Fitting a minibinder to a mixed polar and nonpolar site on a phage protein

The target, a phage protein from Cyanophyceae, posed a problem of mixed chemistry. Its site spread over helices, strands and loops, with nonpolar side chains lying among charged and hydrogen-bonding groups. A binder had to cover the former while leaving the latter with suitable partners. All structures and binding outcomes described here came from computation, not from measurement.

Target sequence: MKIQILTIEATLEKGTFKVVVLVGEKQHKFTMKVESVTVANREVQVTNGDDNFSEVFRFNQIGASDICKLVAKIYNNQVVELPADLGEFYLEKTKSALL

Starting design, a 93-residue minibinder: GLSEKLKKKIRKKARKELKELAKEYGVDENMAELLFAVEEELEDPDGHLTKNPNYLYIRKKKKNGKEIVKVPAMKVITIVMKVILKEKAKAKQ

The two are predicted to dock like this:
């Protein structure tokens, strides 16, 4: 199964993004939000997807993590080349998920 | 980055803490998704990596179980981050 991020677009709400992902042959649209939260007295950024994102990626934690990392990079004004292919790393990253 | 010796200590301590969480949720036969969270945090121990999904979906039984448990991802992340910070502080003393 191939996963490709097509677009990550800012919305009017700061930290909220519309994300389009191709999974196999089907496009999925998600609303994702980057927030700062305090964990153990440290401020960290957390990227959350909507319910649809959670359902689509519920058994693909590697893919979900990679998407969240790219959204967070854009939030932090870093360069992200899109479209981005995630499927090429899919099998190699599942080793830890199989342990 | 963290030394490999410190990473090994963190993995051991985090696994112990995550085992207790897994027992609370009834998913202690399937630790793989929780242990993946440890590796994700070790890639960026200063906490700049972000995490999704909002839940980890974990099967209660090792093989083809029908029952799936939703574990809040922030509970997992909080445990792992606390272990990392505690072990880093101990290593500096």
């Amino acid at each position: 199964m191939k996963i490709q991020i097509l677009t990550i677009e800012a919305t009017l709400e700061k930290g909220t993004f519309k994300v389009v992902v191709l999974v196999g042959e089907k496009q999925h649209k998600f609303t994702m939000k980057v927030e700062s939260v305090t964990v153990a007295n440290r401020e960290v950024q957390v990227t959350n997807g909507d319910d649809n994102f959670s359902e689509v990626f519920r058994f693909n934690q590697i893919g979900a993590s990679d998407i969240c990392k790219l959204v967070a990079k854009i939030y932090n004004n870093q360069v992200v080349e899109l479209p981005a292919d995630l499927g090429e790393f899919y099998l190699e990253k599942t080793k830890s998920a199989l342990l | 980055g963290l030394s490999e010796k410190l990473k090994k200590k963190i993995r051991k301590k985090a696994r112990k803490e995550l085992k207790e969480l897994a027992k609370e949720y009834g998913v202690d036969e399937n630790m793989a998704e929780l242990l993946f969270a440890v590796e994700e945090e070790l890639e960026d121990p200063d906490g700049h990596l972000t995490k999704n999904p909002n839940y980890l979906y974990i099967r209660k039984k090792k093989k083809n179980g029908k029952e799936i448990v939703k574990v809040p991802a922030m509970k997992v992340i909080t445990i792992v981050m606390k272990v990392i910070l505690k072990e880093k502080a101990k290593a500096k003393q």

The starting design faced the target's Q61, I62, S65 and K69 with its second helix, and the target's V39, A40 and R42 with its third. A loop and two strands supplied further contacts. Each trial mutated the running best, initially this design, and was compared with it.

Trial 1 combined E33->P in the second helix with L85->E in the third, and computed binding went up. P33 kept the backbone hydrogen bond to the target's Q61. E85 still lay against the target's R42, as leucine had, but added a salt bridge. Charge pairing was a plausible benefit, although the two mutations were not separated. Both were carried forward.

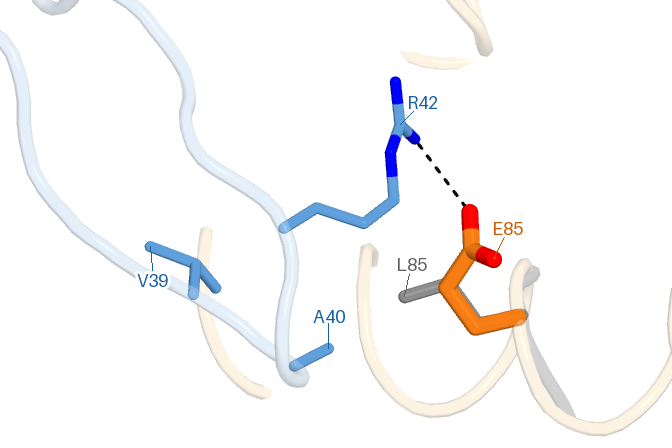
L85->E near target V39, A40 and R42, with the old side chain gray, the new one orange and target residues blue. Here and below, any dashes link polar atoms that lie close in one sampled model; the text goes by what most predictions agree on, which may be fewer bonds.

Trial 2, Y57->F in the first strand, left computed binding about the same. Tyrosine had touched the target's S54 and R58, whereas phenylalanine touched R58 and F59. The hydroxyl appeared dispensable, but the running best kept Y57.

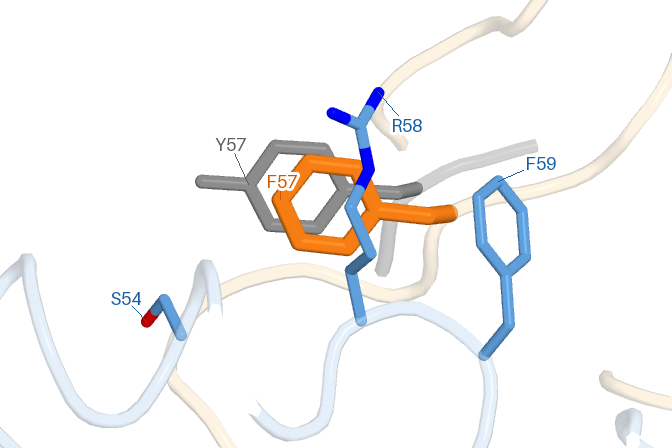
Y57->F near target S54, R58 and F59.

In trial 3, the loop mutation T50->I made no appreciable difference to the score. Backbone hydrogen bonds to the target's Q45 and T47 gave way to a glancing contact with its C68. New packing of binder F36 on target S65 may have compensated. T50 was retained.

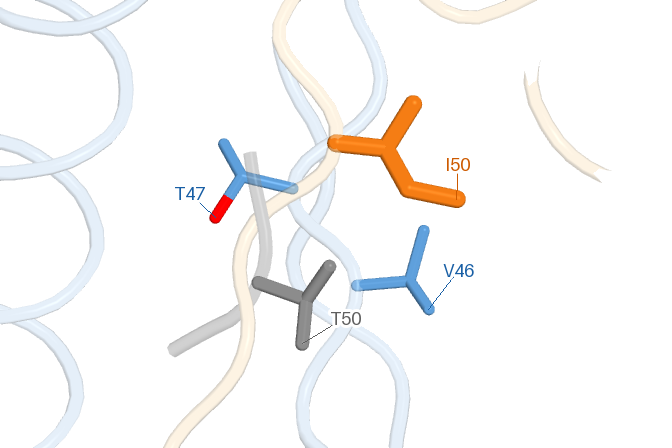
T50->I near target V46 and T47, with the old binder laid onto the new pose.

Trial 4 introduced G47->P in the same loop and was predicted to impair binding. Both residues only grazed the target's R42 and V44, but binder P45 lost its backbone hydrogen bond to R42. Proline may have excluded a loop shape that glycine allowed, and it was discarded.

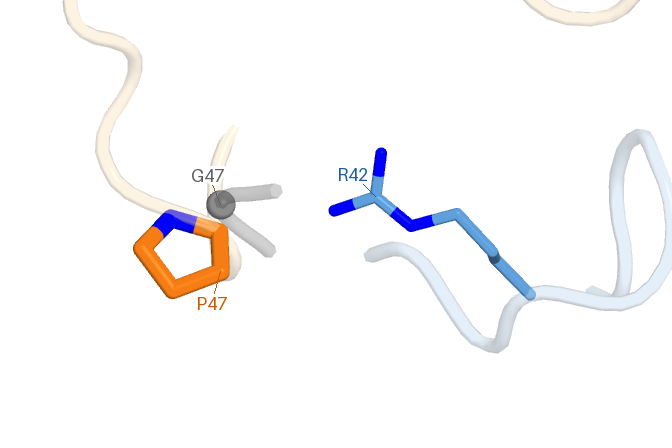
G47->P near target R42.

With L49->G, trial 5 scored level with the running best. The loop gave up leucine's contact with the target's A72, and the pose shifted, letting binder T50 rest on target Q45 and hydrogen-bond to T47. These changes may have offset each other. L49 stayed.

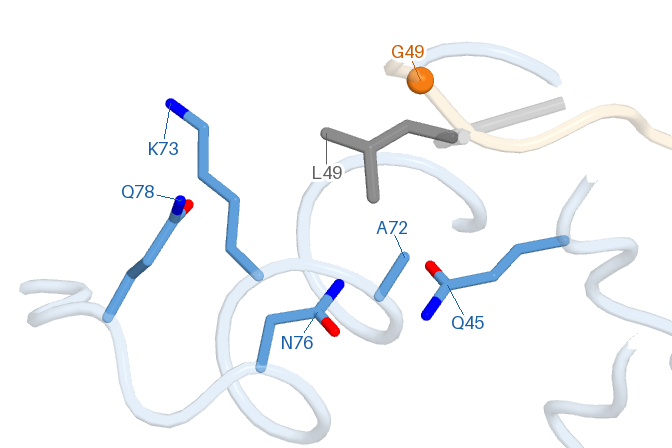
L49->G near target Q45, A72 and N76.

Trial 6 tested L49->Y, and computed binding held steady. Tyrosine reached the target's Q45, A72 and N76 and hydrogen-bonded to N76 and Q78. Since glycine, leucine and tyrosine all fared alike, this side chain seemed to matter little despite the added contacts. The running best was unchanged.

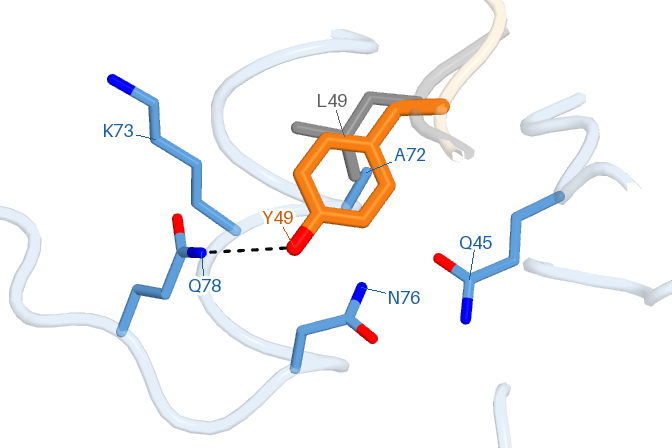
L49->Y near target Q45, A72, N76 and Q78.

Trial 7 placed E40->P in the second helix, and computed binding went down. Glutamate had hydrogen-bonded to the target's S65, while proline made no lasting contact. The salt bridge from binder E43 to target K69 also disappeared. Proline lacks the amide hydrogen that a helix uses, so distortion may have compounded the lost bond. E40 was kept.

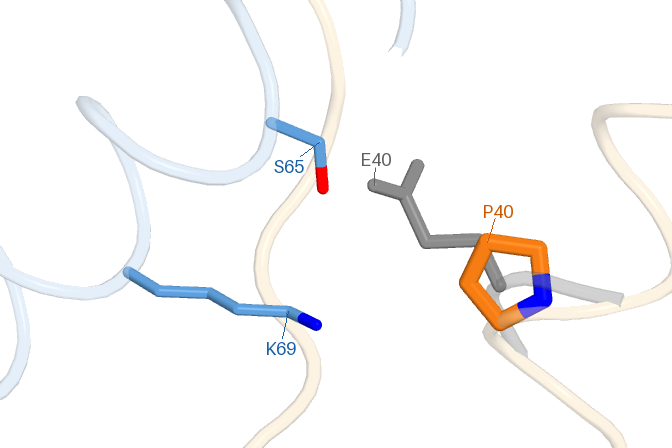
E40->P near target S65 and K69.

The P33->Q design of trial 8 was inferior by the score and was set aside. The backbone hydrogen bond to the target's Q61 dwindled to a faint contact. Proline's ring may have helped position the backbone, although the original glutamate had also supported this bond.

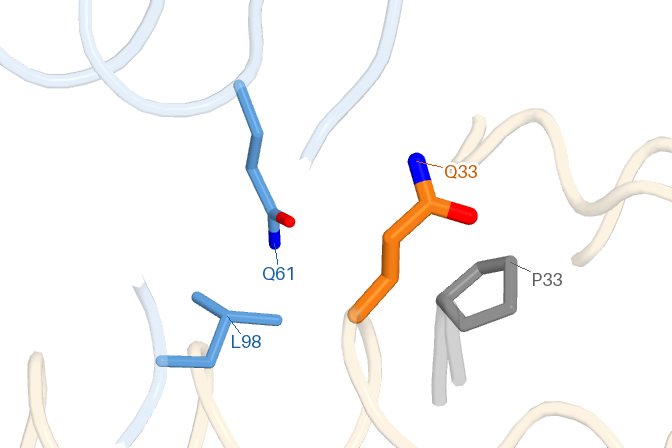
P33->Q near target Q61 and L98.

Trial 9 paired F36->L in the second helix with Y57->F, with no net change in computed binding. Leucine covered the target's Q61 and I62 as phenylalanine had, suggesting that either nonpolar side chain could serve. F57 added the target's F59 to its contacts with S54 and R58. Neither mutation was adopted.

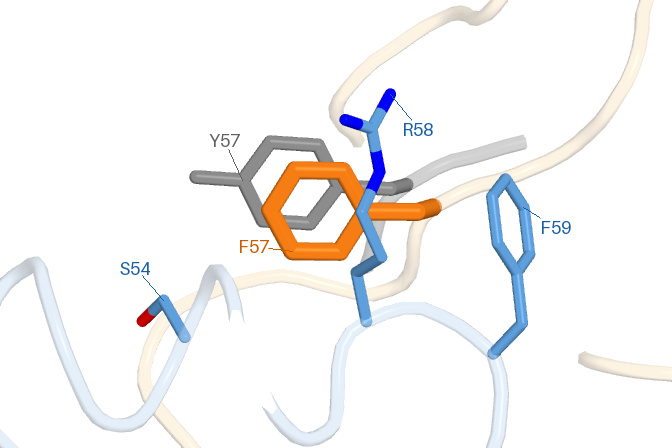
Y57->F, made together with F36->L, near target S54, R58 and F59.

In trial 10, E43->Q in the second helix was neutral by the score. A hydrogen bond replaced the salt bridge to the target's K69, so an uncharged polar partner appeared sufficient here. The running best retained E43.

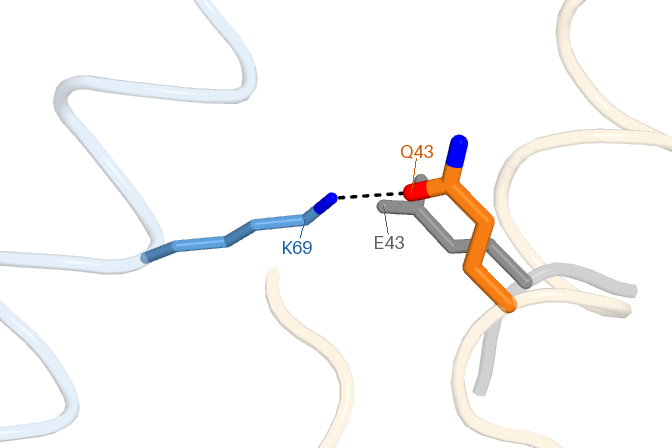
E43->Q near target K69.

Trial 11 made the loop mutation Y55->P, which was predicted to improve binding. Tyrosine had held no consistent contact, and proline merely brushed the target's S54. Elsewhere, binder T50 gained packing on target Q45 and hydrogen bonds to T47, and binder K88 no longer lay near the like-charged target R42. Similar changes had accompanied neutral trials, so they were an incomplete explanation; proline may also have stiffened the loop in a useful shape. P55 joined the running best.

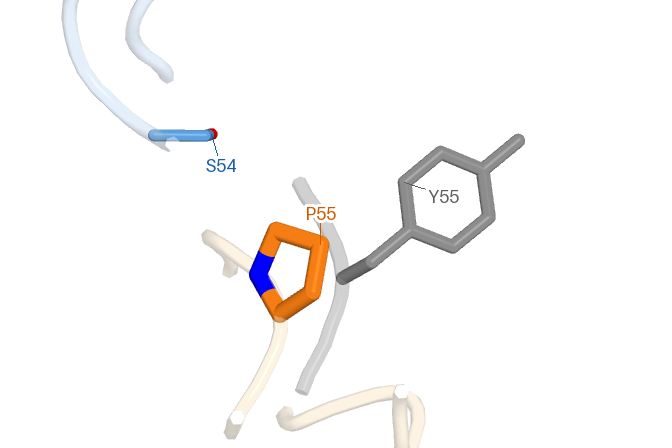
Y55->P near target S54.

Trial 12, Y57->H, was superior by the score. In the current running best, tyrosine had touched the target's R58 and F59, and histidine contacted S54 as well. Phenylalanine had reached all three in trial 9 without benefit, so the contact alone did not explain the gain. A smaller, polar ring may have suited this partly polar patch. H57 was carried forward.

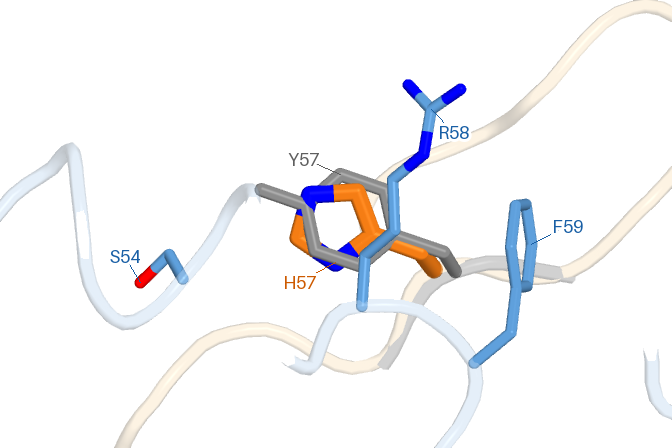
Y57->H near target S54, R58 and F59.

Trial 13 combined R59->Y in the first strand with T78->I in the third helix, and computed binding fell. Y59 stayed against the target's F59 but lost arginine's packing and salt bridge with E92. I78 contacted the target's V39, just as threonine had. The decline could not be assigned to either mutation, and both were dropped.

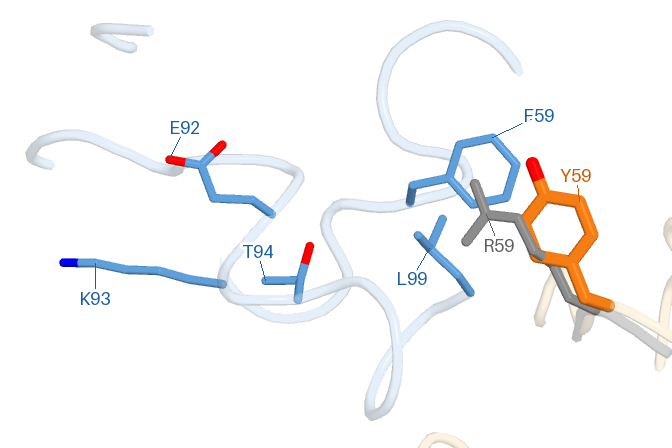
R59->Y near target F59, E92 and K93.

Trial 14 brought together P33->T and F36->L and was predicted to impair binding severely. No reliable bound arrangement emerged, so the former contacts with the target's Q61 and I62 could not be compared. The earlier tolerance of L36 and sensitivity of position 33 pointed toward threonine, but this trial did not isolate it. The pair was rejected.

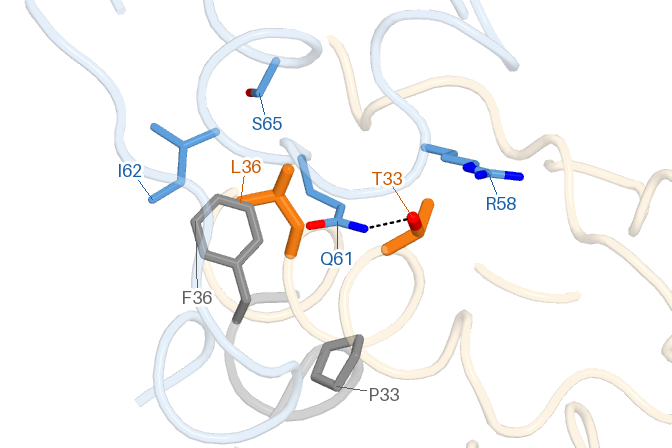
P33->T and F36->L near target R58, Q61, I62 and S65.

In trial 15, the loop mutation D44->M sent computed binding sharply down. Neither residue made steady contact with the target, and the loss of packing between binder H57 and target S54 hardly explained so large a fall. Aspartate often stabilizes turns and may have done so here. D44 remained.

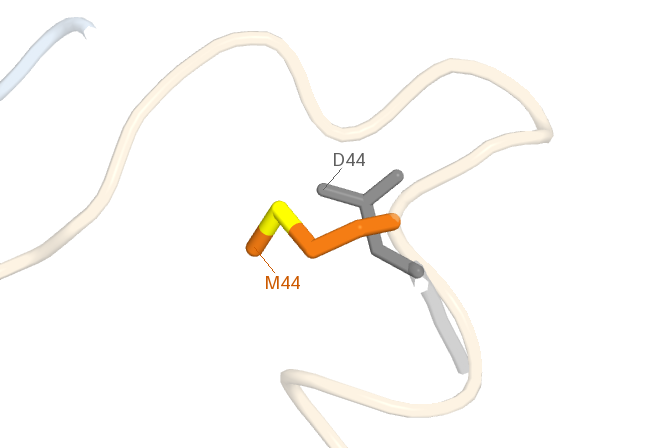
D44->M, with no target residue close enough to be drawn.

Computed binding rose in trial 16, with the loop mutation P53->L. Proline had rested against the target's V46, T47 and N48. Leucine kept the V46 and N48 contacts and formed a backbone-to-backbone hydrogen bond with T47. Unlike proline, it has an amide hydrogen to donate, which may have helped it pair with the target strand. L53 entered the running best, although binder K51 and M74 no longer touched target V46.

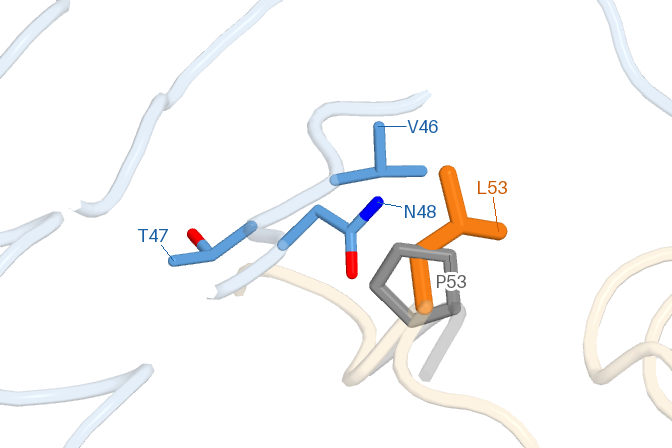
P53->L near target V46, T47 and N48.

Trial 17, R59->L, left the score essentially unmoved. Leucine still lay on the target's F59, but lost both the salt bridge to E92 and the like-charge proximity to K93. Attraction and repulsion may have roughly cancelled, which also cautioned against blaming the lost bridge alone in trial 13. R59 was retained.

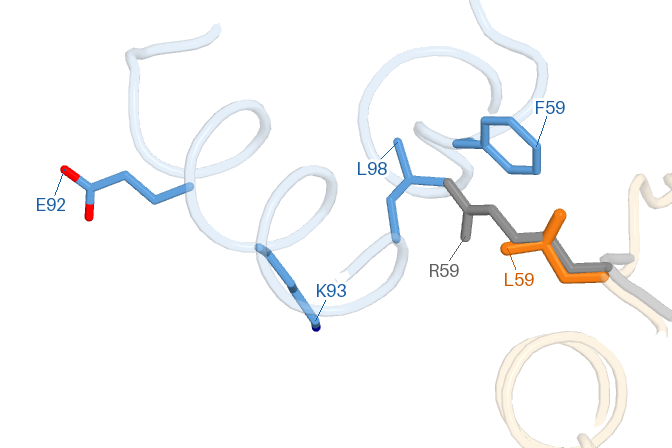
R59->L near target F59, E92 and K93.

Trial 18 tested N54->L in the loop, and predicted binding was about equal. Asparagine had touched the target's N48 and F53 and hydrogen-bonded to S54 and the G49 backbone. Leucine instead packed against the target's F53, S54 and F57, apparently an even exchange of polar for nonpolar contact. N54 stayed.

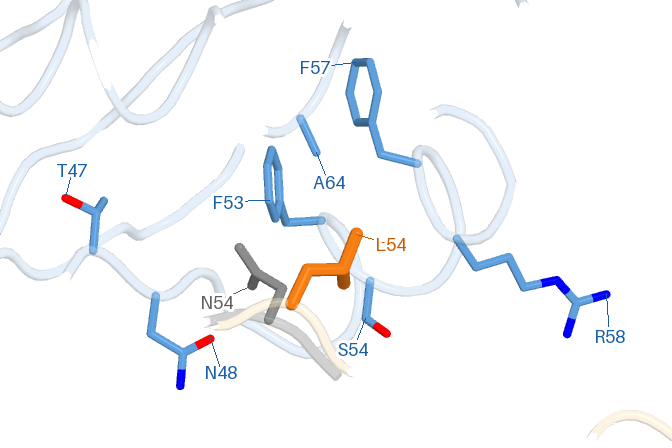
N54->L near target N48, F53, S54 and F57.

Trial 19 combined N52->Y in the loop with K82->I in the third helix, and the design was far inferior by the score. Asparagine had contacted the target's C68, whereas tyrosine lay on K69 and A72. I82 lost lysine's contact with the target's A40. The pose shifted, breaking hydrogen bonds from binder P33, D46 and T50 to target Q61, R42 and Q45, respectively. The bulky ring may have displaced the loop, but neither mutation was tested alone, and neither was kept.

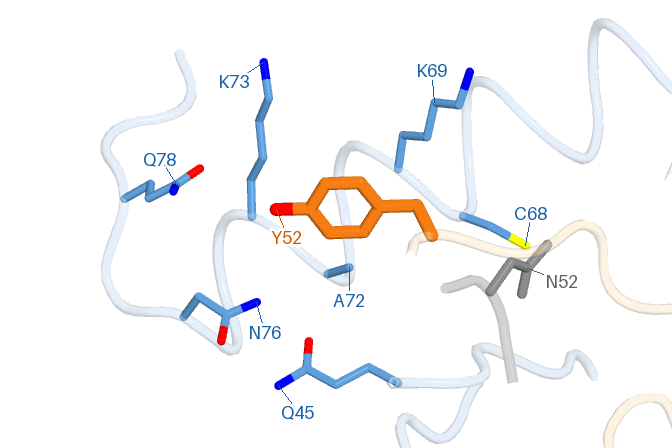
N52->Y near target C68, K69 and A72, with the old binder laid onto the new pose.

The overall best was the design from trial 16, carrying E33->P, P53->L, Y55->P, Y57->H and L85->E. It was far superior to the start by the score, and its interface was predicted with confidence.

Final design: GLSEKLKKKIRKKARKELKELAKEYGVDENMAPLLFAVEEELEDPDGHLTKNLNPLHIRKKKKNGKEIVKVPAMKVITIVMKVIEKEKAKAKQ

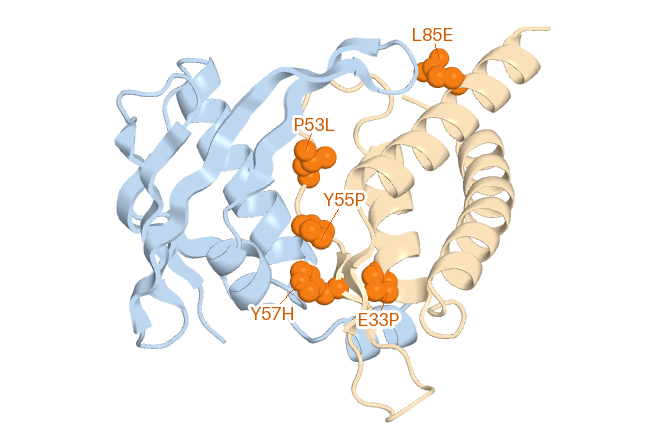
The final complex, with the target pale blue, the binder pale orange and side chains that differ from the start as orange spheres.

The predictions favored a binder loop that paired with the target's Q45 to N48 strand, using hydrogen bonds from T50, K51 and L53, with proline nearby at 55. They favored histidine at binder position 57, beside target S54 and R58. On the second helix, the preferred design had proline at 33 bonding to target Q61, a nonpolar side chain at 36 over I62, and glutamate at 40 facing S65 and K69. Binder M74, T78 and M81 covered target V39, R59 and I68 covered target F59, and an acid at 85 complemented target R42, although the separate value of these contacts was not established.

Binder positions 43, 49, 54 and 59 tolerated alternatives without predicted gain. The predictions argued against proline at 40 or 47, glutamine at 33 and methionine at 44, and against the pairs T33 with L36, Y59 with I78, and Y52 with I82. Overall, they seemed to favor a well-placed backbone and matched polar groups over added nonpolar bulk.